# Side-chain changes in a minibinder against a DUF1904 protein

The site considered here, on a DUF1904 domain-containing protein from Sporomusaceae, poses a mixed chemical problem. Much of it consists of loops, where backbone polar groups lie among charged, aliphatic and aromatic side chains. A binder must fit this uneven surface while compensating for the water it displaces from polar atoms.

Target sequence: MPQFLIKGMKVKEIQNISTQLVNELEEIIGCPRDYFRIECVDSTLIKDGDIIAECPMVQVNWFDRGQDIQDKVAASLTENIKRAGYEQVEIFFIVLERNKYYENGRHL

Starting minibinder, 77 residues: SSNYRYPGGLTLEEAKAVQRRIKEAVRRGETSVPEDVLRVIQRAVAESEYLQERLEAARKAGNVAEMLSVFQKAVFA

Modelled complex:
Amino acid sequence: MPQFLIKGMKVKEIQNISTQLVNELEEIIGCPRDYFRIECVDSTLIKDGDIIAECPMVQVNWFDRGQDIQDKVAASLTENIKRAGYEQVEIFFIVLERNKYYENGRHL
Amino acid sequence: SSNYRYPGGLTLEEAKAVQRRIKEAVRRGETSVPEDVLRVIQRAVAESEYLQERLEAARKAGNVAEMLSVFQKAVFA
């Protein structure tokens, strides 16, 4: 169930990189391809009263897989987003607890 | 990090190996998995009553594809 919330990119850009990204992530993580949830989040960055240009920011919500796997996922995300034409990418991970994740009213 | 353990006490490589064995059973149309594979799945779901119930129902029905889904949810979610 890895979820990727992507701000600062257009939906077409995310569409264009998504297949290669998921191919890489499937190899790194080993989960089924249909577990990957990639969302384009509309956002407006405000700094000191101004609307400013955004660099891509990715929030990853997932269950913990250790630092080594996390680093590989962050690298794959960064490489693919930079290949789409961005010079800077920021990524952070939010670790979920299985017993706080529910499917149809039942937690894992 | 290099010592990280997935549910059931599995390393990543062990988890991938078990996943491959269950996928092969699905591909072959099997109605069960080898006993050692079943024990790994059972350990992987040991802390989830929900997944234990799904596993038992799948096992009784001979639904190895659902057993794979349960293992993946426990370990790779």

All structures and outcomes described here are computed predictions, and none has been measured experimentally. Each design carries a binder mutation and is compared with the template, the best design up to that point.

## 1. Y4F

Tyr4, in the binder's N-terminal loop, lies against target Asp64, Arg65 and Gly66 and hydrogen-bonds to the Asp64 backbone. With phenylalanine here, the design scores above the starting sequence and becomes the template. The ring keeps the same neighbours without the hydrogen bond, which suggests that the hydroxyl does not repay the cost of its desolvation.

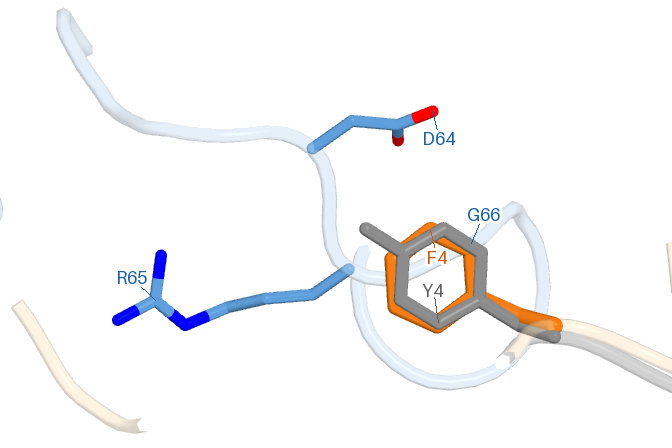
Y4F beside target Asp64, Arg65 and Gly66, with the old side chain in gray, the new one in orange and target residues in blue. In every panel, a dashed line is a polar contact in that particular model; the text counts only contacts that most of the models share.

## 2. E47D

This mutation shortens binder Glu47, a loop residue with no persistent target contact. Predicted affinity is essentially unchanged, and the template is retained. Aspartate also stays clear of the target, which probably explains the indifference, although binder Gln72 gains a contact with target Tyr35.

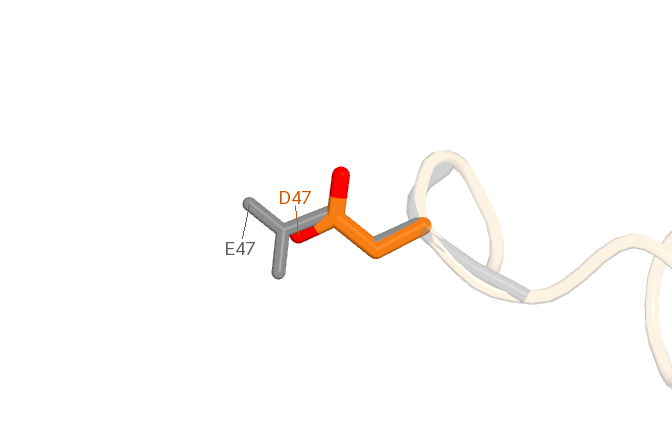
E47D, with no target residue near enough to be drawn.

## 3. S2M

Methionine replaces Ser2, a binder loop residue that only grazes target Asp68. The design ranks level with the template and is not adopted. The longer side chain engages Asp68 no more closely. Elsewhere, binder Gln72 meets target Tyr35 while binder Ser1 leaves target Gln67, with no evident net effect.

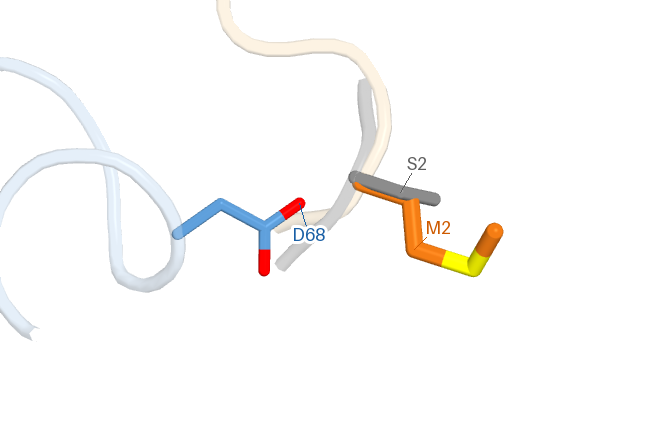
S2M beside target Asp68.

## 4. F76Y

A hydroxyl is added to Phe76 in binder helix 4, which rests on target Gly30 and Cys31 and hydrogen-bonds through its backbone to target Arg65. Predicted affinity falls, so phenylalanine stays.

Tyrosine preserves these contacts and reaches target Pro32, and the backbones of binder Val75 and Ala77 gain hydrogen bonds to target Arg98 and Met1, respectively. However, binder Ser1, Leu12 and Gln19 lose their respective contacts with target Gln67, Ile69 and Gly30. Accommodating the hydroxyl may shift the binder at the expense of helix 1.

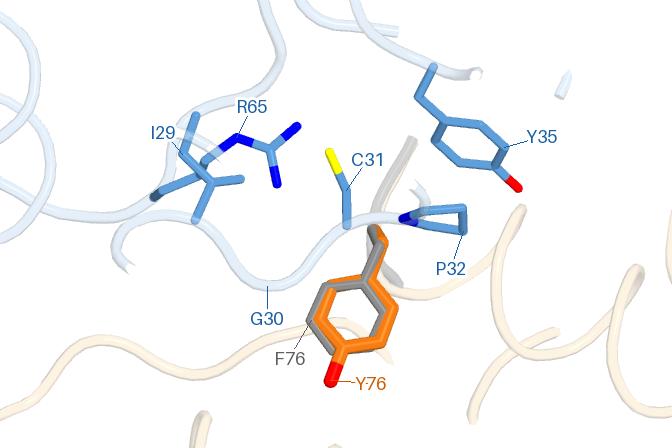
F76Y with target Ile29, Gly30, Cys31, Pro32, Tyr35 and Arg65.

## 5. F4L

Binder Phe4, whose ring covers target Asp64, Arg65 and Gly66, becomes leucine. This design is predicted to bind worse and is set aside. Leucine touches the same residues, so the contacts alone do not explain the decline. A flat ring may fit this stretch of loop more closely than a branched side chain does.

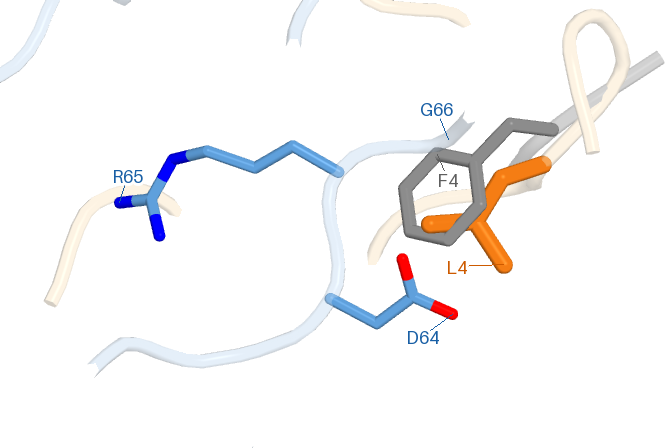
F4L beside target Asp64, Arg65 and Gly66.

## 6. S48R

Arginine replaces Ser48, a binder loop residue in marginal contact with target His107 and Leu108. The design scores far below the template and is dropped. The complex cannot be modelled reliably, so no new contacts can be assigned. One possibility is that the position has too little room for arginine.

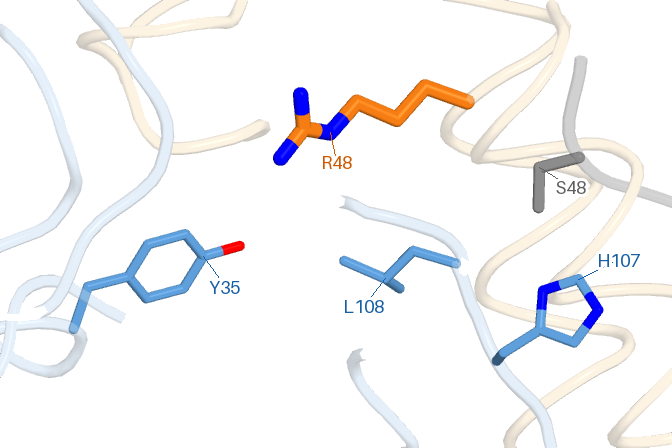
S48R superimposed on the template's pose, with target Tyr35, His107 and Leu108.

## 7. Y50W

Tyr50 in binder helix 3 hydrogen-bonds to target Glu103 and lies against target Glu103, Arg106 and Leu108. Substituting tryptophan leaves the ranking about the same, and tyrosine is kept. The indole has the same neighbours but lacks the hydrogen bond. Target Glu103 also loses its salt bridge to binder Arg54 while gaining packing from binder Lys73, and these changes may roughly cancel.

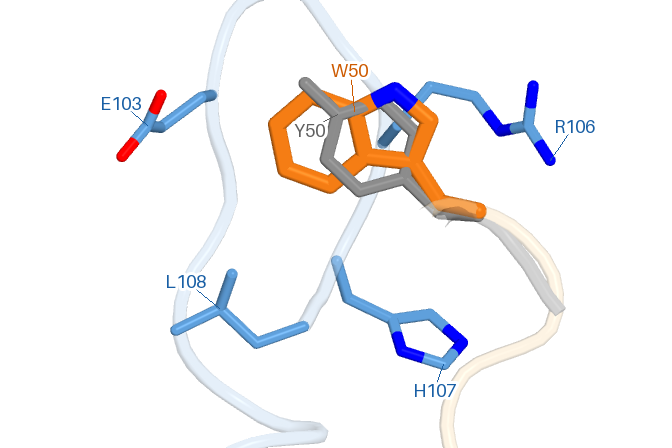
Y50W with target Glu103, Arg106, His107 and Leu108.

## 8. S2N

Binder Ser2, at the fringe of target Asp68, is changed to asparagine. Predicted affinity holds steady and the template stands. Asparagine makes the same glancing contact, and binder Ser1 leaves target Gln67. Together with S2M, this suggests that the side chain at position 2 contributes little.

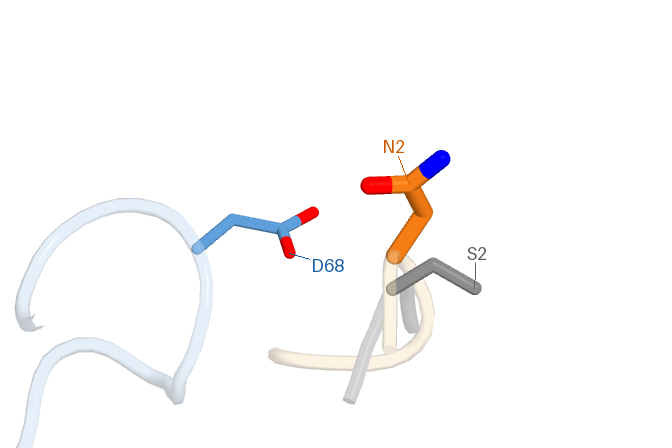
S2N beside target Asp68.

## 9. A77D

The binder's C-terminal residue, Ala77, touches target Phe63 and hydrogen-bonds through its backbone to target Arg65. With aspartate in its place, the design ranks worse and is not kept.

Asp77 retains both interactions, adds contacts with target Met1 and Tyr35, and hydrogen-bonds to the Met1 backbone. Binder Gln72 also meets target Tyr35. The cost of burying a carboxylate among largely nonpolar side chains probably outweighs these gains.

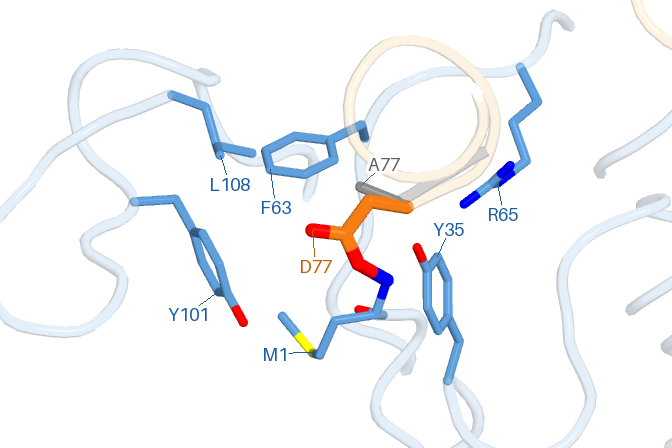
A77D among target Met1, Tyr35, Phe63, Arg65, Tyr101 and Leu108.

## 10. A77F

Phenylalanine replaces the same binder Ala77, whose target partners are Phe63 and Arg65. Predicted affinity rises, and the template becomes Y4F+A77F.

The backbone hydrogen bond to target Arg65 persists, and the ring nestles among target Met1, Tyr35, Phe63, Tyr101 and Leu108. It appears to fill a hydrophobic, aromatic pocket that alanine leaves mostly empty. Binder Gln72 gains contact with target Tyr35 too, but that also occurs in designs that do not improve, making pocket filling the likelier explanation.

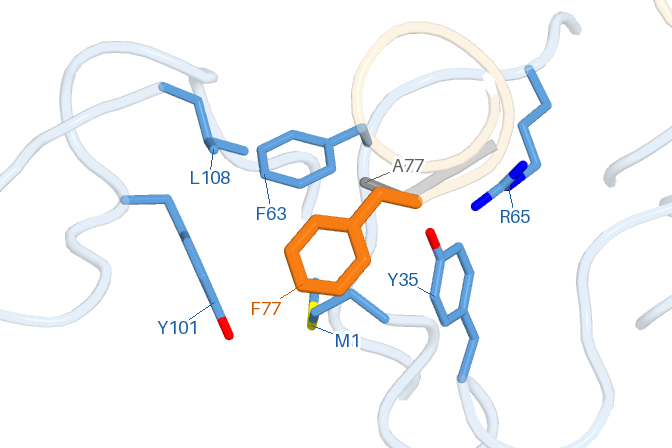
A77F among target Met1, Tyr35, Phe63, Arg65, Tyr101 and Leu108.

## 11. Y6Q

Tyr6, in the binder's N-terminal loop, leans on target Arg65 and is mutated to glutamine. The design scores below the template, so tyrosine remains. Glutamine finds no lasting partner on the target. Aromatic faces often pair well with arginine, and a flexible amide is probably a poor substitute here.

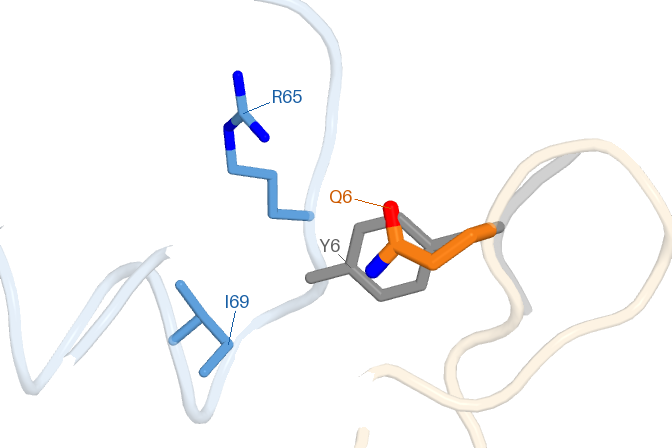
Y6Q with target Arg65 and Ile69.

## 12. F4N

Asparagine takes the place of binder Phe4, which lies along target Asp64, Arg65 and Gly66. Predicted affinity falls sharply, and the mutation is discarded.

Asn4 has no stable hold on the target. Binder Pro7 and Leu12 also separate from target Arg98 and Ile69, respectively, while binder Tyr6 gains a hydrogen bond to the backbone of target Ile29. This rearrangement suggests that the ring at position 4 helps seat the surrounding segment.

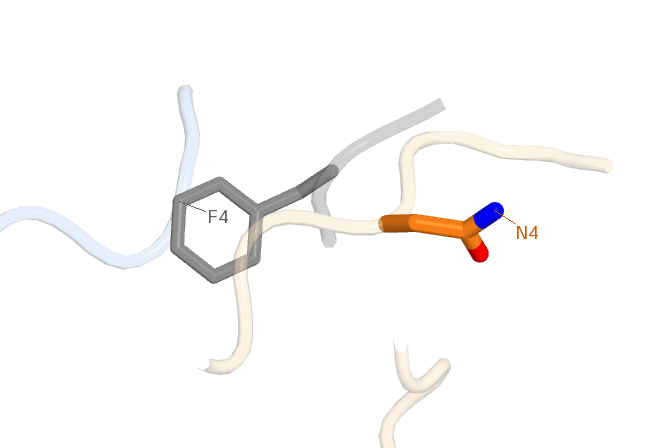
F4N, with the earlier binder superimposed on the new pose and no target residue near enough to be drawn.

## 13. K16T

Lys16 in binder helix 1, which hydrogen-bonds to the backbone of target Glu27, becomes threonine. The design ranks alongside the template, which is retained. Threonine makes no sustained contact, and packing is also lost between binder Tyr6 and target Arg65 and between binder Leu12 and target Ile69. The lysine's hydrogen bond thus seems dispensable. The contacts do not explain why losing Tyr6 packing is tolerated here and not in Y6Q.

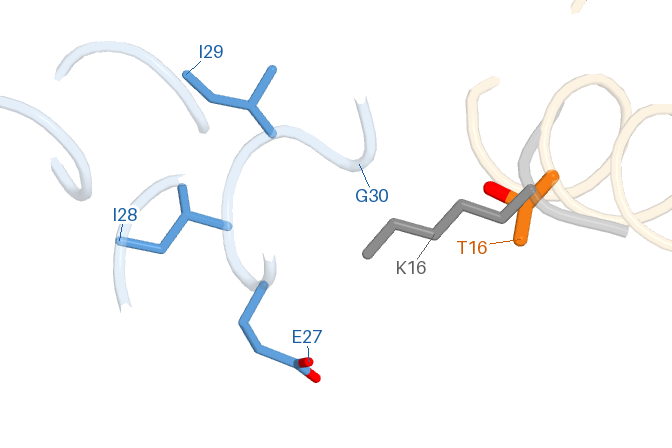
K16T with target Glu27, Ile28, Ile29 and Gly30.

## 14. S48V

Valine replaces binder Ser48, which brushes target His107 and Leu108. The design is predicted to bind worse, and serine stays. Valine settles against target Leu108, but target Glu103 loses its packing with binder Tyr50 and its salt bridge with binder Arg54. Added bulk may displace the adjacent helix 3, an interpretation consistent with S48R.

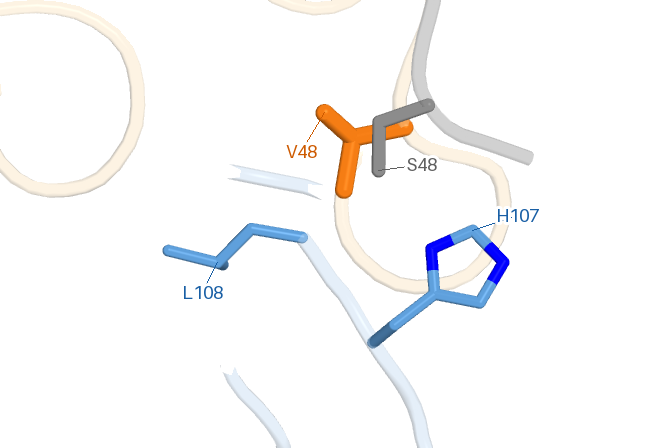
S48V beside target His107 and Leu108.

## 15. F4E

Binder Phe4, in contact with target Asp64, Arg65 and Gly66, is exchanged for glutamate. This design ranks far worse and is not carried forward. Glutamate forms no durable contact, even with the positively charged target Arg65. Loss of ring packing is the likely cause, perhaps compounded by repulsion from target Asp64.

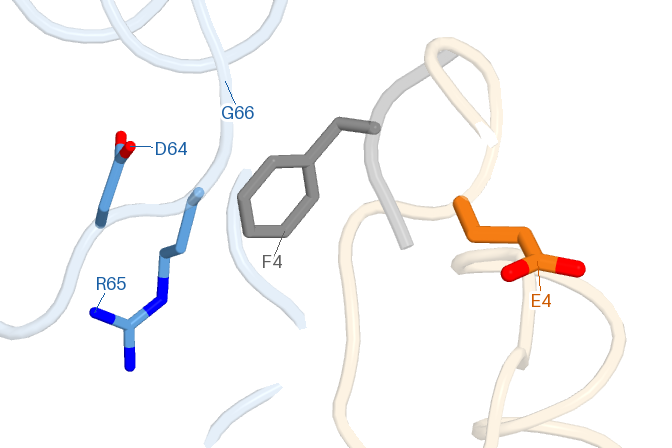
F4E beside target Asp64, Arg65 and Gly66.

## 16. F76Y

Tyrosine is placed at binder position 76, now next to Phe77. The existing Phe76 sits on target Gly30 and Cys31, with its backbone hydrogen-bonded to target Arg65. The design scores below the template and is set aside.

Local contacts survive, but binder Leu12 loses target Ile69 and binder Lys16 loses its hydrogen bond to target Glu27. Helix 1 is disturbed, as in design 4, yet K16T tolerates these same losses. Desolvation of the hydroxyl may therefore be part of the penalty.

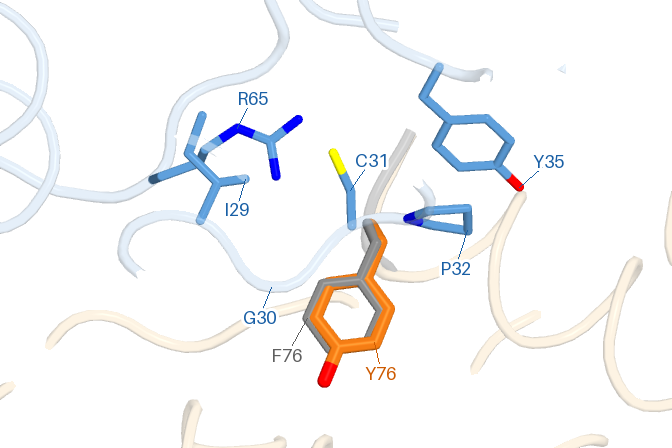
F76Y with target Ile29, Gly30, Cys31, Pro32, Tyr35 and Arg65.

## 17. F4L

In the template carrying Phe77, leucine replaces binder Phe4 against target Asp64, Arg65 and Gly66. Predicted affinity falls steeply, so phenylalanine is retained. Here leucine keeps only a faint contact with target Gly66. Both leucine designs suggest that this position depends on the shape of an aromatic ring as well as on hydrophobicity.

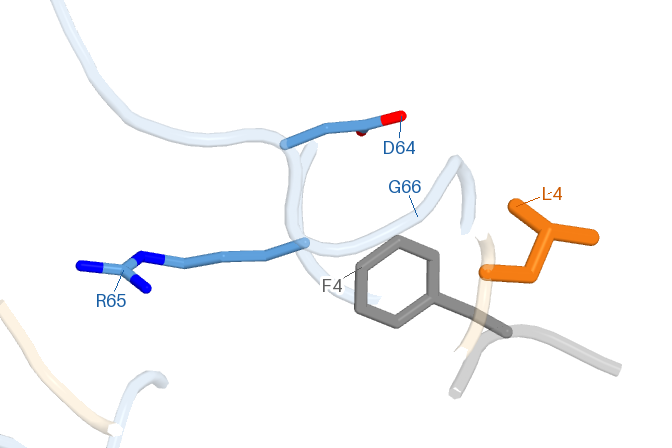
F4L with target Asp64, Arg65 and Gly66.

## 18. A74Q

Ala74 in binder helix 4, whose backbone hydrogen-bonds to target Arg98, becomes glutamine. The design ranks worse, leaving the template unchanged. The hydrogen bond remains, but binder Pro7 no longer rests on target Arg98. The longer side chain may crowd the region where the binder's N-terminal loop and helix 4 approach that arginine.

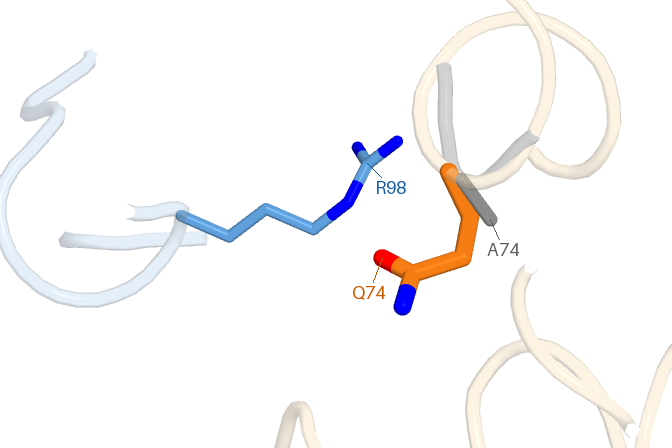
A74Q beside target Arg98.

## The final design and what the predictions favor

The best design is Y4F+A77F. It is predicted to bind far better than the starting minibinder, and its interface is modelled with confidence.

Final sequence: SSNFRYPGGLTLEEAKAVQRRIKEAVRRGETSVPEDVLRVIQRAVAESEYLQERLEAARKAGNVAEMLSVFQKAVFF

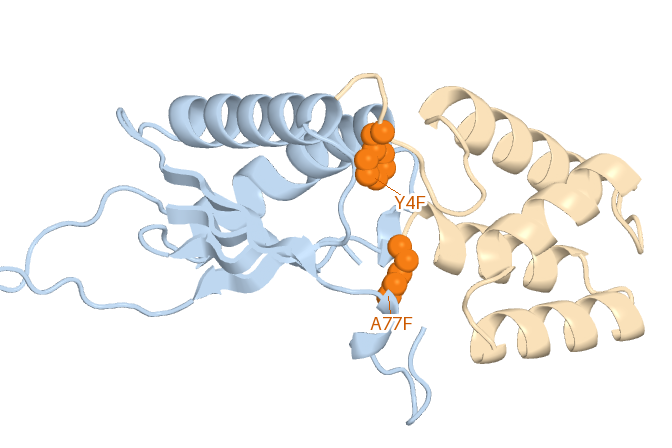
The final complex, with the target in pale blue, the binder in pale orange and the side chains of Y4F+A77F as orange spheres.

The predictions favor aromatic anchors at both ends of the binder. Position 4 does best with phenylalanine lying along target Asp64, Arg65 and Gly66, supported by binder Tyr6 against Arg65. Position 77 favors phenylalanine in the pocket formed by target Met1, Tyr35, Phe63, Tyr101 and Leu108. Beside it, position 76 prefers a ring without a hydroxyl over target Gly30 and Cys31. Hydrogen bonds from the binder's C-terminal backbone to target Tyr35, Arg65 and Arg98 accompany this packing.

Binder positions 48 and 74 score best with their small serine and alanine, while positions 2, 16, 47 and 50 tolerate the substitutions tried without gaining from them. The predictions argue against replacing the rings at positions 4 and 6 with nonaromatic side chains, adding bulk at 48 or 74, and introducing a hydroxyl at 76 or an acidic side chain at 77, even where such a change creates additional contacts.